Replacements in a minibinder against a Myxococcaceae DUF4440 protein

The starting design was an 85-residue minibinder with three helices. Its target was a DUF4440 domain-containing protein from Myxococcaceae, possibly just one domain of it.

Target sequence: MRNPRSVEDVQALLSLEQAIVRAIHARDTQSLKNFMAEDFVLRGAGAEESDRAAFLTAISTLEADILSLETQNVRAHVFGETGILTGTQLARVRMADGTIINDISEFADVCQRRDGRWWVVLAHSITIPEPAPSPPA

Starting design: MFRPRSYRIIAIALRFLREFAAGLSPEHRRAYEEFKREVAQDALRRVQASPRYGFRNLEEGLPLIRRKAREALEEFLRRLEEARR

The two are predicted to dock like this:
Amino acid sequence: MRNPRSVEDVQALLSLEQAIVRAIHARDTQSLKNFMAEDFVLRGAGAEESDRAAFLTAISTLEADILSLETQNVRAHVFGETGILTGTQLARVRMADGTIINDISEFADVCQRRDGRWWVVLAHSITIPEPAPSPPA
Amino acid sequence: MFRPRSYRIIAIALRFLREFAAGLSPEHRRAYEEFKREVAQDALRRVQASPRYGFRNLEEGLPLIRRKAREALEEFLRRLEEARR
């Protein structure tokens, strides 16, 4: 918070995060192409990897309803031309057979400023376990 | 970031579970339907936490997904049997 560029960059990164969430929820793959770099990579705790094309295809062909998608405790960490977004993502997803899934994860997404604007270049997340249900009465 | 590939894998796992559940007694099938969300939630955890689901394409992973779906159903039924004792 010590210089105006850093404050401006934090605000831009937080805006980028929200724009991506909205685009995923809407399955707006055209907007996602303006937020995710051509060299984008998605990794999970299981060493899963996807490039941008595979991610966009998976969004457009998703056989489920994203009932809600939100993020909490989002922070932007700026290191010159690199920014890191961290937070918790909460998704409620209804599968084609009606099954409801609660998907909670923590993420760290790496962003780069290129040509005067920010791009997500790597997304990484791990699943947070849902609390165990109480035993039946 | 949202991981849409996980849901394609879960959809396949749920289809295998339905196939296996067709062979269950009516009583066991009803119990399975009551716990289907719990099984799906656990499948999500496994898919997103395990490097074994990092196969390059879904065809390579179908035997693993099928085996894990059978194991999940069997473990669930085992829990039901133990609870009745």

The binder's M1, F2 and P4 lay against a hydrophobic surface that included target I20, I24, F55 and I59. Its first two helices covered target M95 and I101, with polar contacts nearby. All structures and outcomes here were computed from models of the interface, and none was measured. Each candidate was built from and compared with the reference, the best design up to that point.

1. L14V+Q41N shortened two binder side chains. L14 had rested on target M95, and Q41 had hydrogen-bonded to the backbone of target N102. The candidate was a poorer predicted binder. V14 only grazed target D97, while N41 lay on target I101 without the hydrogen bond. Lost reach at either position could explain the result.

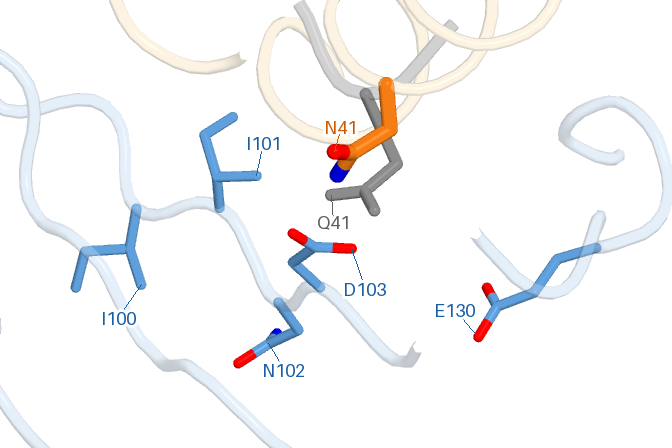
Q41N near target I101, N102 and D103, with the old side chain gray, the new one orange and target residues blue. In every panel, a dashed line is a polar contact in that particular model; the text goes by what most predictions agree on, which may be fewer bonds.

2. M1P replaced the methionine lying against target I20, F40, F55 and A123. The modelled interaction got much weaker. The pose shifted, P1 held no steady contact, and binder R3 lost its hydrogen bond to the target S125 backbone. Proline was probably too short and rigid to fill the methionine's site.

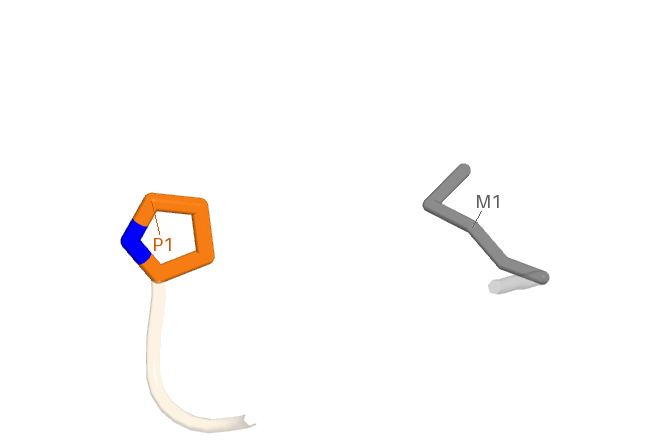
M1P with the binders superposed and no target residue near enough to draw.

3. R37L removed an arginine that hydrogen-bonded to the target I100 backbone and paired with target E130. It brought a large predicted loss. L37 settled on target T99 and I101, while binder I10 and L14 came off target M95. The leucine may have disturbed neighboring packing as well as giving up the polar bonds.

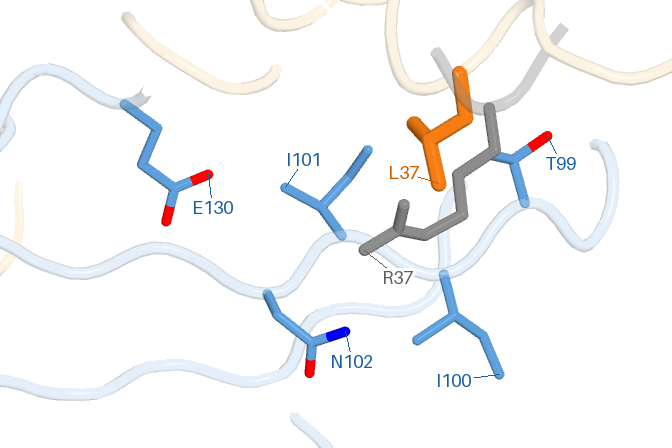
R37L beside target T99, I100, I101 and E130.

4. M1I+I10G+P51Q altered the first methionine, an isoleucine on target M95 and I101, and a proline just brushing target G46. The set was predicted to be very harmful, and no reliable pose emerged. Glycine removes packing and destabilizes helices, but its share could not be separated from the others.

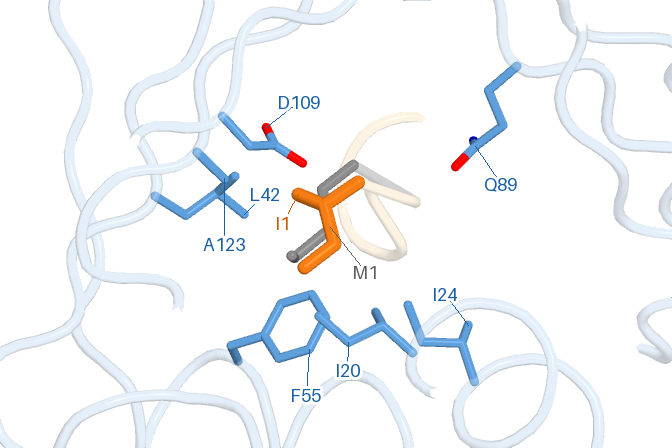
M1I among target I20, I24, F55 and A123.

5. R5P+K36A+L44M changed the salt-bridge partners of target E48 and D97, plus a leucine on target I101 and D103. This was a far poorer predicted binder, which could not be placed with confidence. Losing both charge pairs or putting proline in the first helix may have contributed.

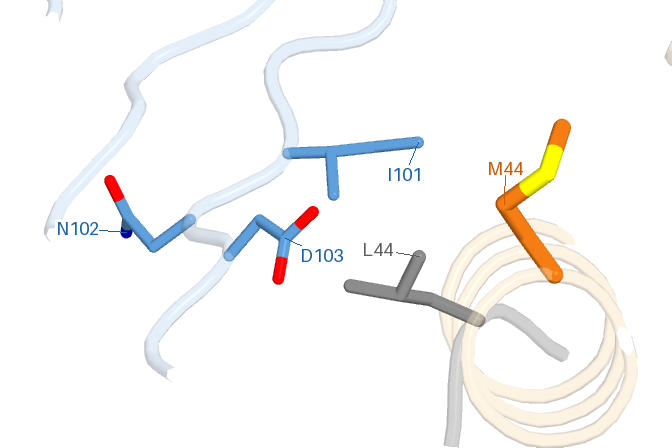
L44M overlaid on the reference pose, near target I101, N102 and D103.

6. L44F enlarged that same leucine on target I101 and D103. The modelled interaction got stronger, and the candidate became the reference. F44 only skimmed target T127, and binder R5 and R37 lost their bonds to target E48 and I100, so the contacts did not explain the gain.

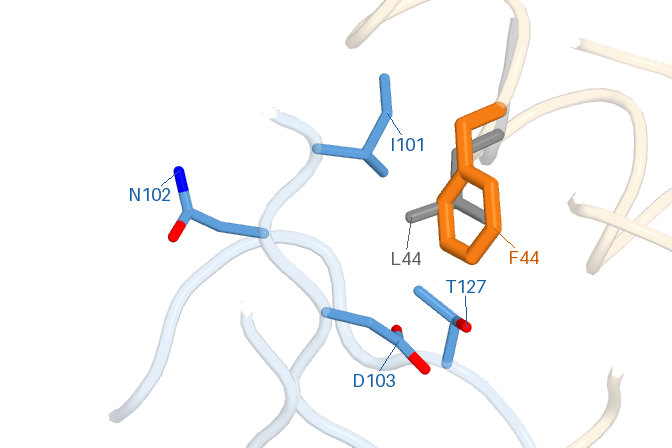
L44F near target I101, D103 and T127.

7. F2Y+Q41D+R45N changed the ring lying among target I24, I59, L62, I66 and V93, the glutamine bonded to target N102, and an arginine grazing target P129. The predicted loss was large, with no dependable pose. A hydroxyl among hydrophobic residues, or a new negative charge near target D103, could have been costly.

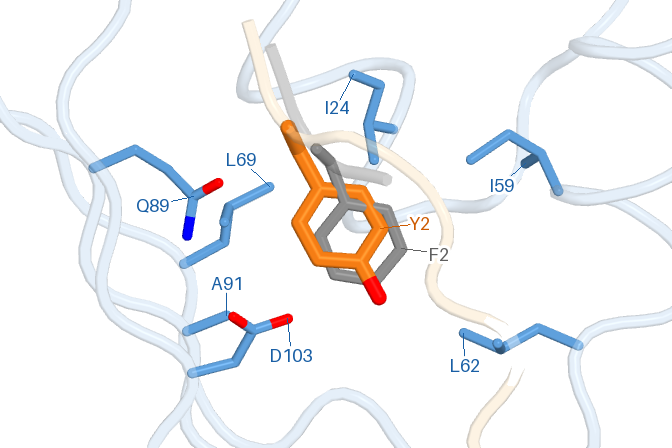
F2Y among target I24, I59, L62 and Q89.

8. F35Y+R37A replaced a phenylalanine with no steady target contact and an arginine that by now only brushed target T99. The pair was predicted to be helpful and was carried forward. Y35 lay on target P135 and P136, A37 lightly touched target T99, I100 and I101, and binder L14 and K36 gained contact with target T99. Aromatic rings suit proline surfaces, and alanine may have let the helix settle closer, but neither replacement was tested alone.

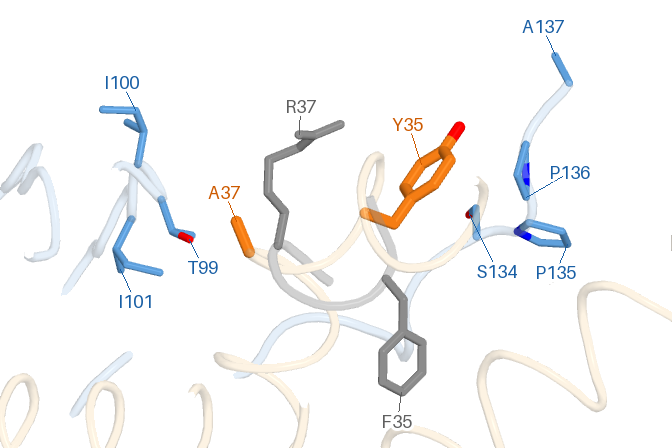
F35Y and R37A with target T99 to I101 and S134 to A137.

9. A37R+Q41L restored the arginine where alanine had skimmed target T99 to I101, and replaced the glutamine touching target I101 and bonded to N102. The modelled interaction weakened. R37 met target T99 without regaining its original bonds, and binder K36 left that threonine. L41 kept only the I101 contact. Crowding or the missing hydrogen bond might have been responsible.

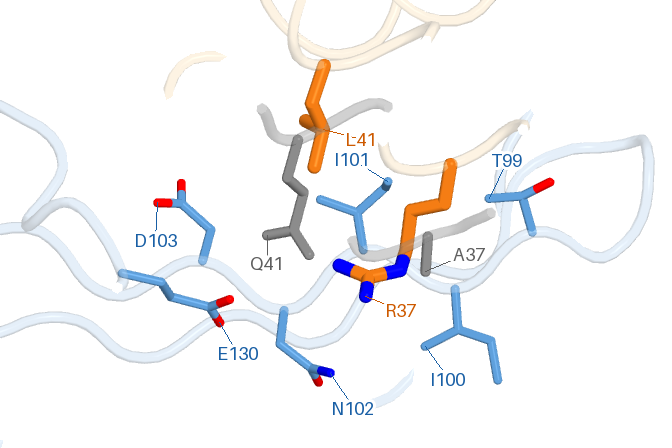
A37R and Q41L beside target T99, I101 and N102.

10. F2Y+Q48F+R79V changed the ring in the hydrophobic site, a glutamine on target A45, and an arginine on target A132 and P135. The result was a much poorer predicted binder. Y2 kept most of the old packing and the backbone bond to target Q89, whereas F48 and V79 made no lasting contact. The damage could therefore have come from outside position 2.

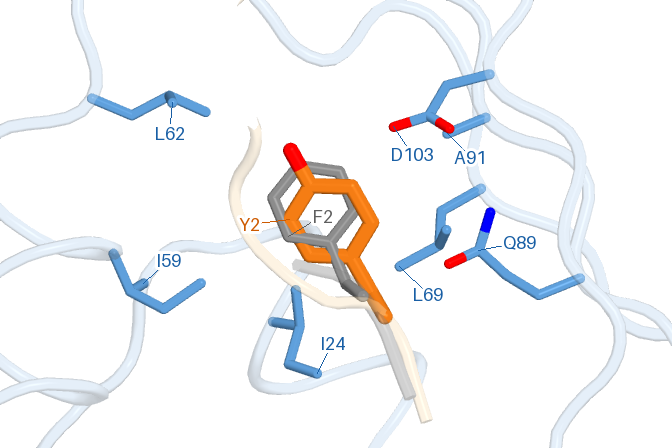
F2Y surrounded by target I24, I59, L69, Q89 and A91.

11. Y35H+D42E replaced residues resting on the target's proline-rich tail, Y35 on P135 and P136 and D42 on P133. The pair was predicted to be harmless but no help, and the reference stayed. Neither new side chain kept a steady contact, suggesting that these particular tail contacts were dispensable.

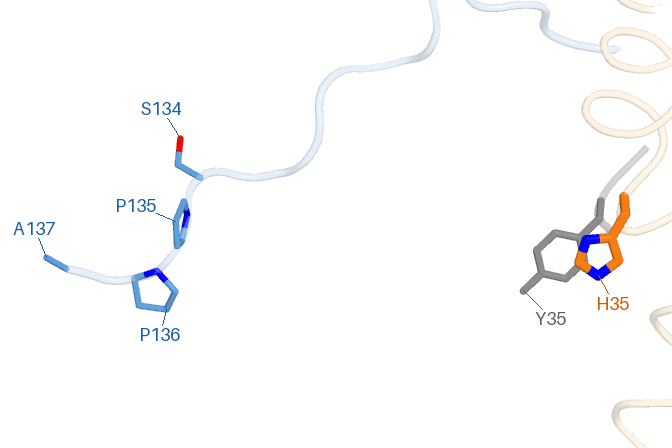
Y35H alongside target S134 to A137.

12. R5Y+L80I changed an arginine lying on target E48 and a leucine on target P135 and P136. Predicted binding was essentially unchanged, and neither was kept. Y5 grazed target E48 and I80 retained target P136. With its salt bridge already gone, R5 probably had little to lose.

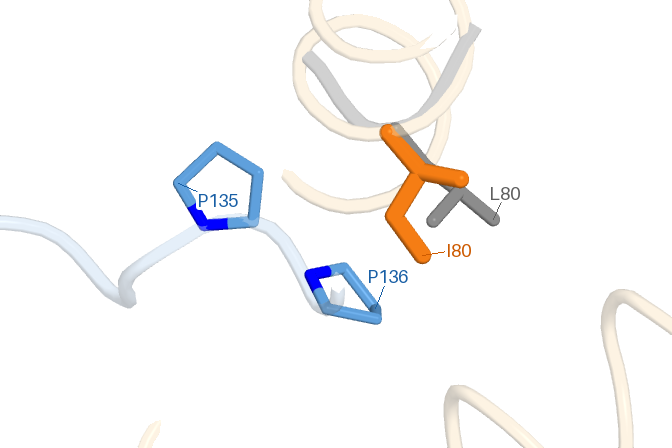
L80I next to target P135 and P136.

13. R79L replaced the arginine resting on target A132 and P135. The modelled interaction got far weaker. L79 made no stable contact, the pose moved, and binder Y35, E38 and R45 lost contacts along the target's tail. The long, charged side chain may have helped maintain the overall arrangement.

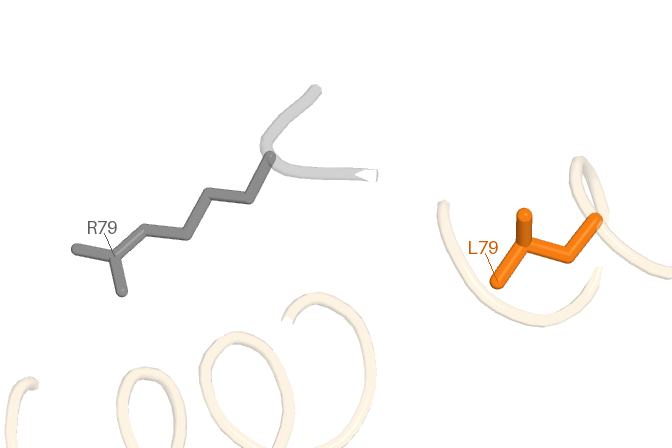
R79L in superposed binders, with no target residue close enough to show.

14. V39I+Q41L+E82A altered a valine grazing target P133, the glutamine on target I101 and N102, and a glutamate with no steady contact. A large predicted loss followed. No trustworthy pose was obtained, leaving the cause unresolved.

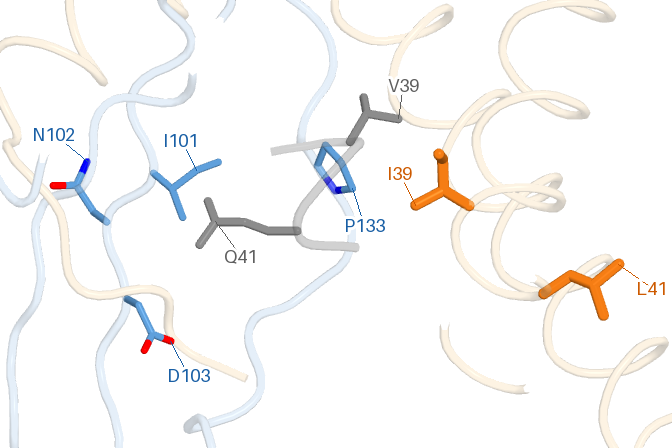
Q41L and V39I overlaid on the reference pose, near target I101, N102 and P133.

15. M1N+G54F replaced the methionine among target I20, I24, F40, F55 and A123, and a loop glycine just touching target A47. The pair was predicted to be strongly harmful, and the pose was uncertain. Polar asparagine probably suited the hydrophobic site badly, although a bulky ring could also have strained the loop.

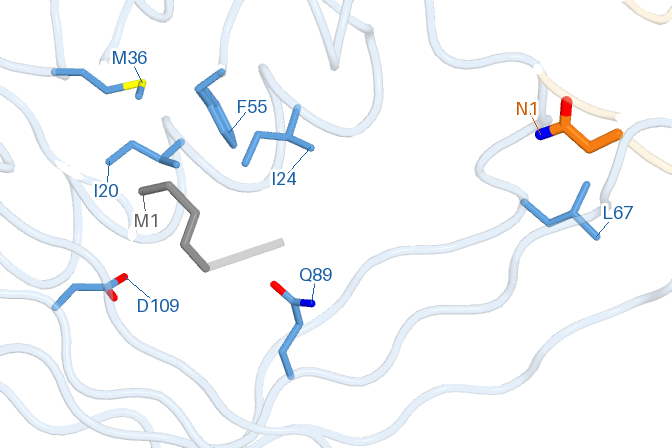
M1N overlaid on the reference pose, near target I20, I24 and F55.

16. Y35F+Q41L+Y53I removed polar groups from the residues contacting target P135 and P136, I101 and N102, and A45 and E48, respectively. The modelled interaction held about level, so the reference stood. F35 left the tail, while L41 and I53 made only glancing contacts. The hydrogen bonds to target N102 and E48 were apparently not essential, which suggested that Q41L alone did not account for the losses in candidates 9 and 14.

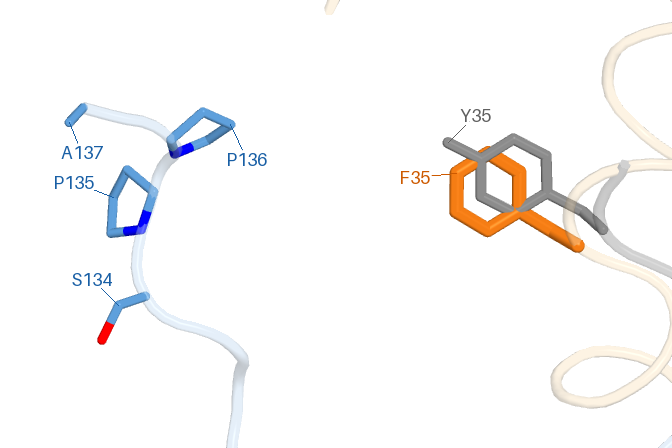
Y35F beside target S134 to A137.

17. F2E+Y7F changed the ring in the hydrophobic site and a tyrosine that lay on target V93, M95 and I101 and hydrogen-bonded to D103. The candidate was a far poorer predicted binder and had no reliable pose. Burying a charge at position 2 was the likelier cause, though the lost hydroxyl could not be excluded.

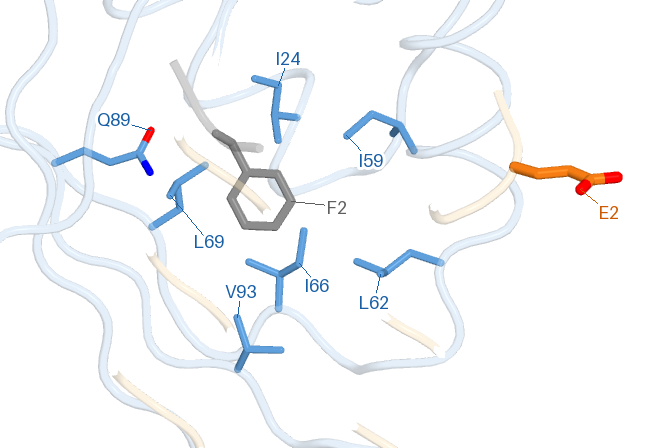
F2E overlaid on the reference pose, among target I24, I59, L62 and I66.

18. S6D+R8Q+F44L replaced two residues without steady target contacts and reverted the phenylalanine that skimmed target T127. There was a predicted gain, and this became the reference. D6 and L44 made no steady contact, and Q8 brushed target A58 and L62. Binder R3 gained a salt bridge to target D103 and a hydrogen bond to S105, while losing its bond to the S125 backbone. That rearrangement may explain the gain, but no single replacement could be credited.

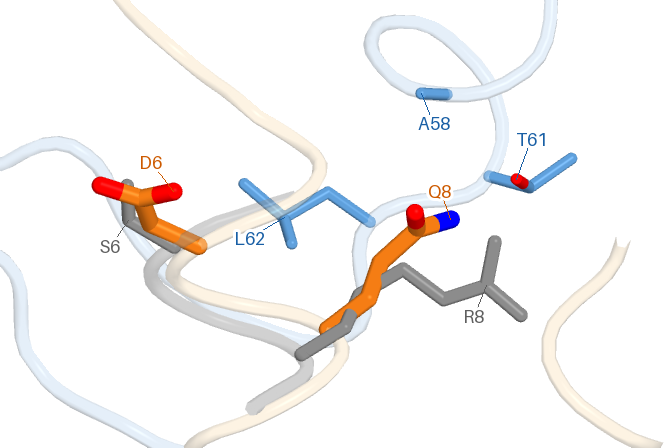
S6D and R8Q near target A58, T61 and L62.

19. F2T+L14Y shrank the ring in the hydrophobic site and enlarged the leucine on target M95 and T99. The modelled interaction became much weaker. T2 hydrogen-bonded to target Q89 but kept only I24 of its hydrophobic partners. Y14 retained target M95, while binder Y7 came off M95 and I101. An added hydrogen bond apparently could not repay so much lost packing.

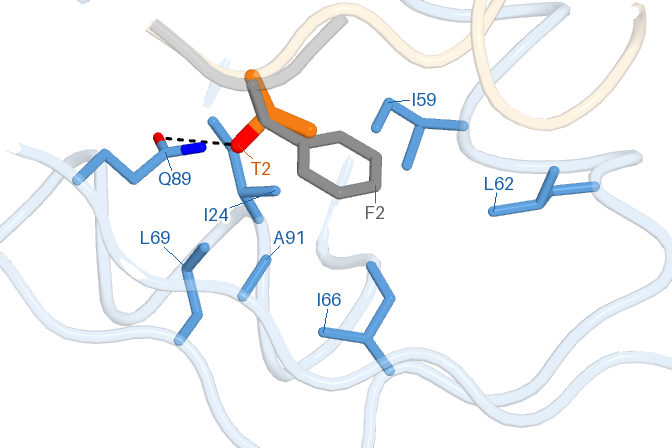
F2T among target I24, I59, L62, I66 and Q89.

The best design was candidate 18, carrying S6D+R8Q+F35Y+R37A, with position 44 back at leucine. It was a far better predicted binder than the start, and its interface was modelled with confidence.

Final design: MFRPRDYQIIAIALRFLREFAAGLSPEHRRAYEEYKAEVAQDALRRVQASPRYGFRNLEEGLPLIRRKAREALEEFLRRLEEARR

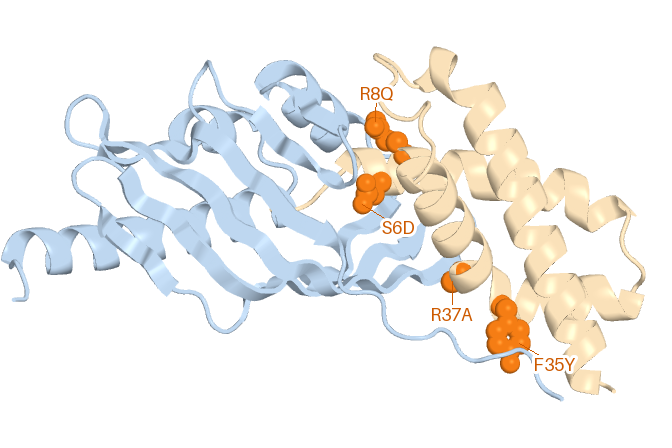
The final complex, with the target pale blue, the binder pale orange and side chains that differ from the start as orange spheres.

The predictions favored a hydrophobic anchor at the binder's N-terminus: a long, flexible M1 against target I20, I24, F40, F55 and A123, an aromatic F2 against I24, I59, L62 and I66, and P4 beside them. Every candidate that altered position 1 or 2 suffered a large predicted loss, though only M1P was tested alone. Binder Y7, I10 and L14 supplied a second hydrophobic patch over target V93, M95 and I101. Around these, the favored design had a positive R3 reaching target D103, S105, S125 and T127, and K36 paired with target D97.

Further out, the predictions favored alanine at binder position 37, in company with Y35, and keeping arginine at 79. Positions 35, 41, 42, 53 and 80 tolerated some replacements, and position 44 showed no consistent preference. They argued against leucine at 37 or 79, and against short, polar or charged side chains in the anchor.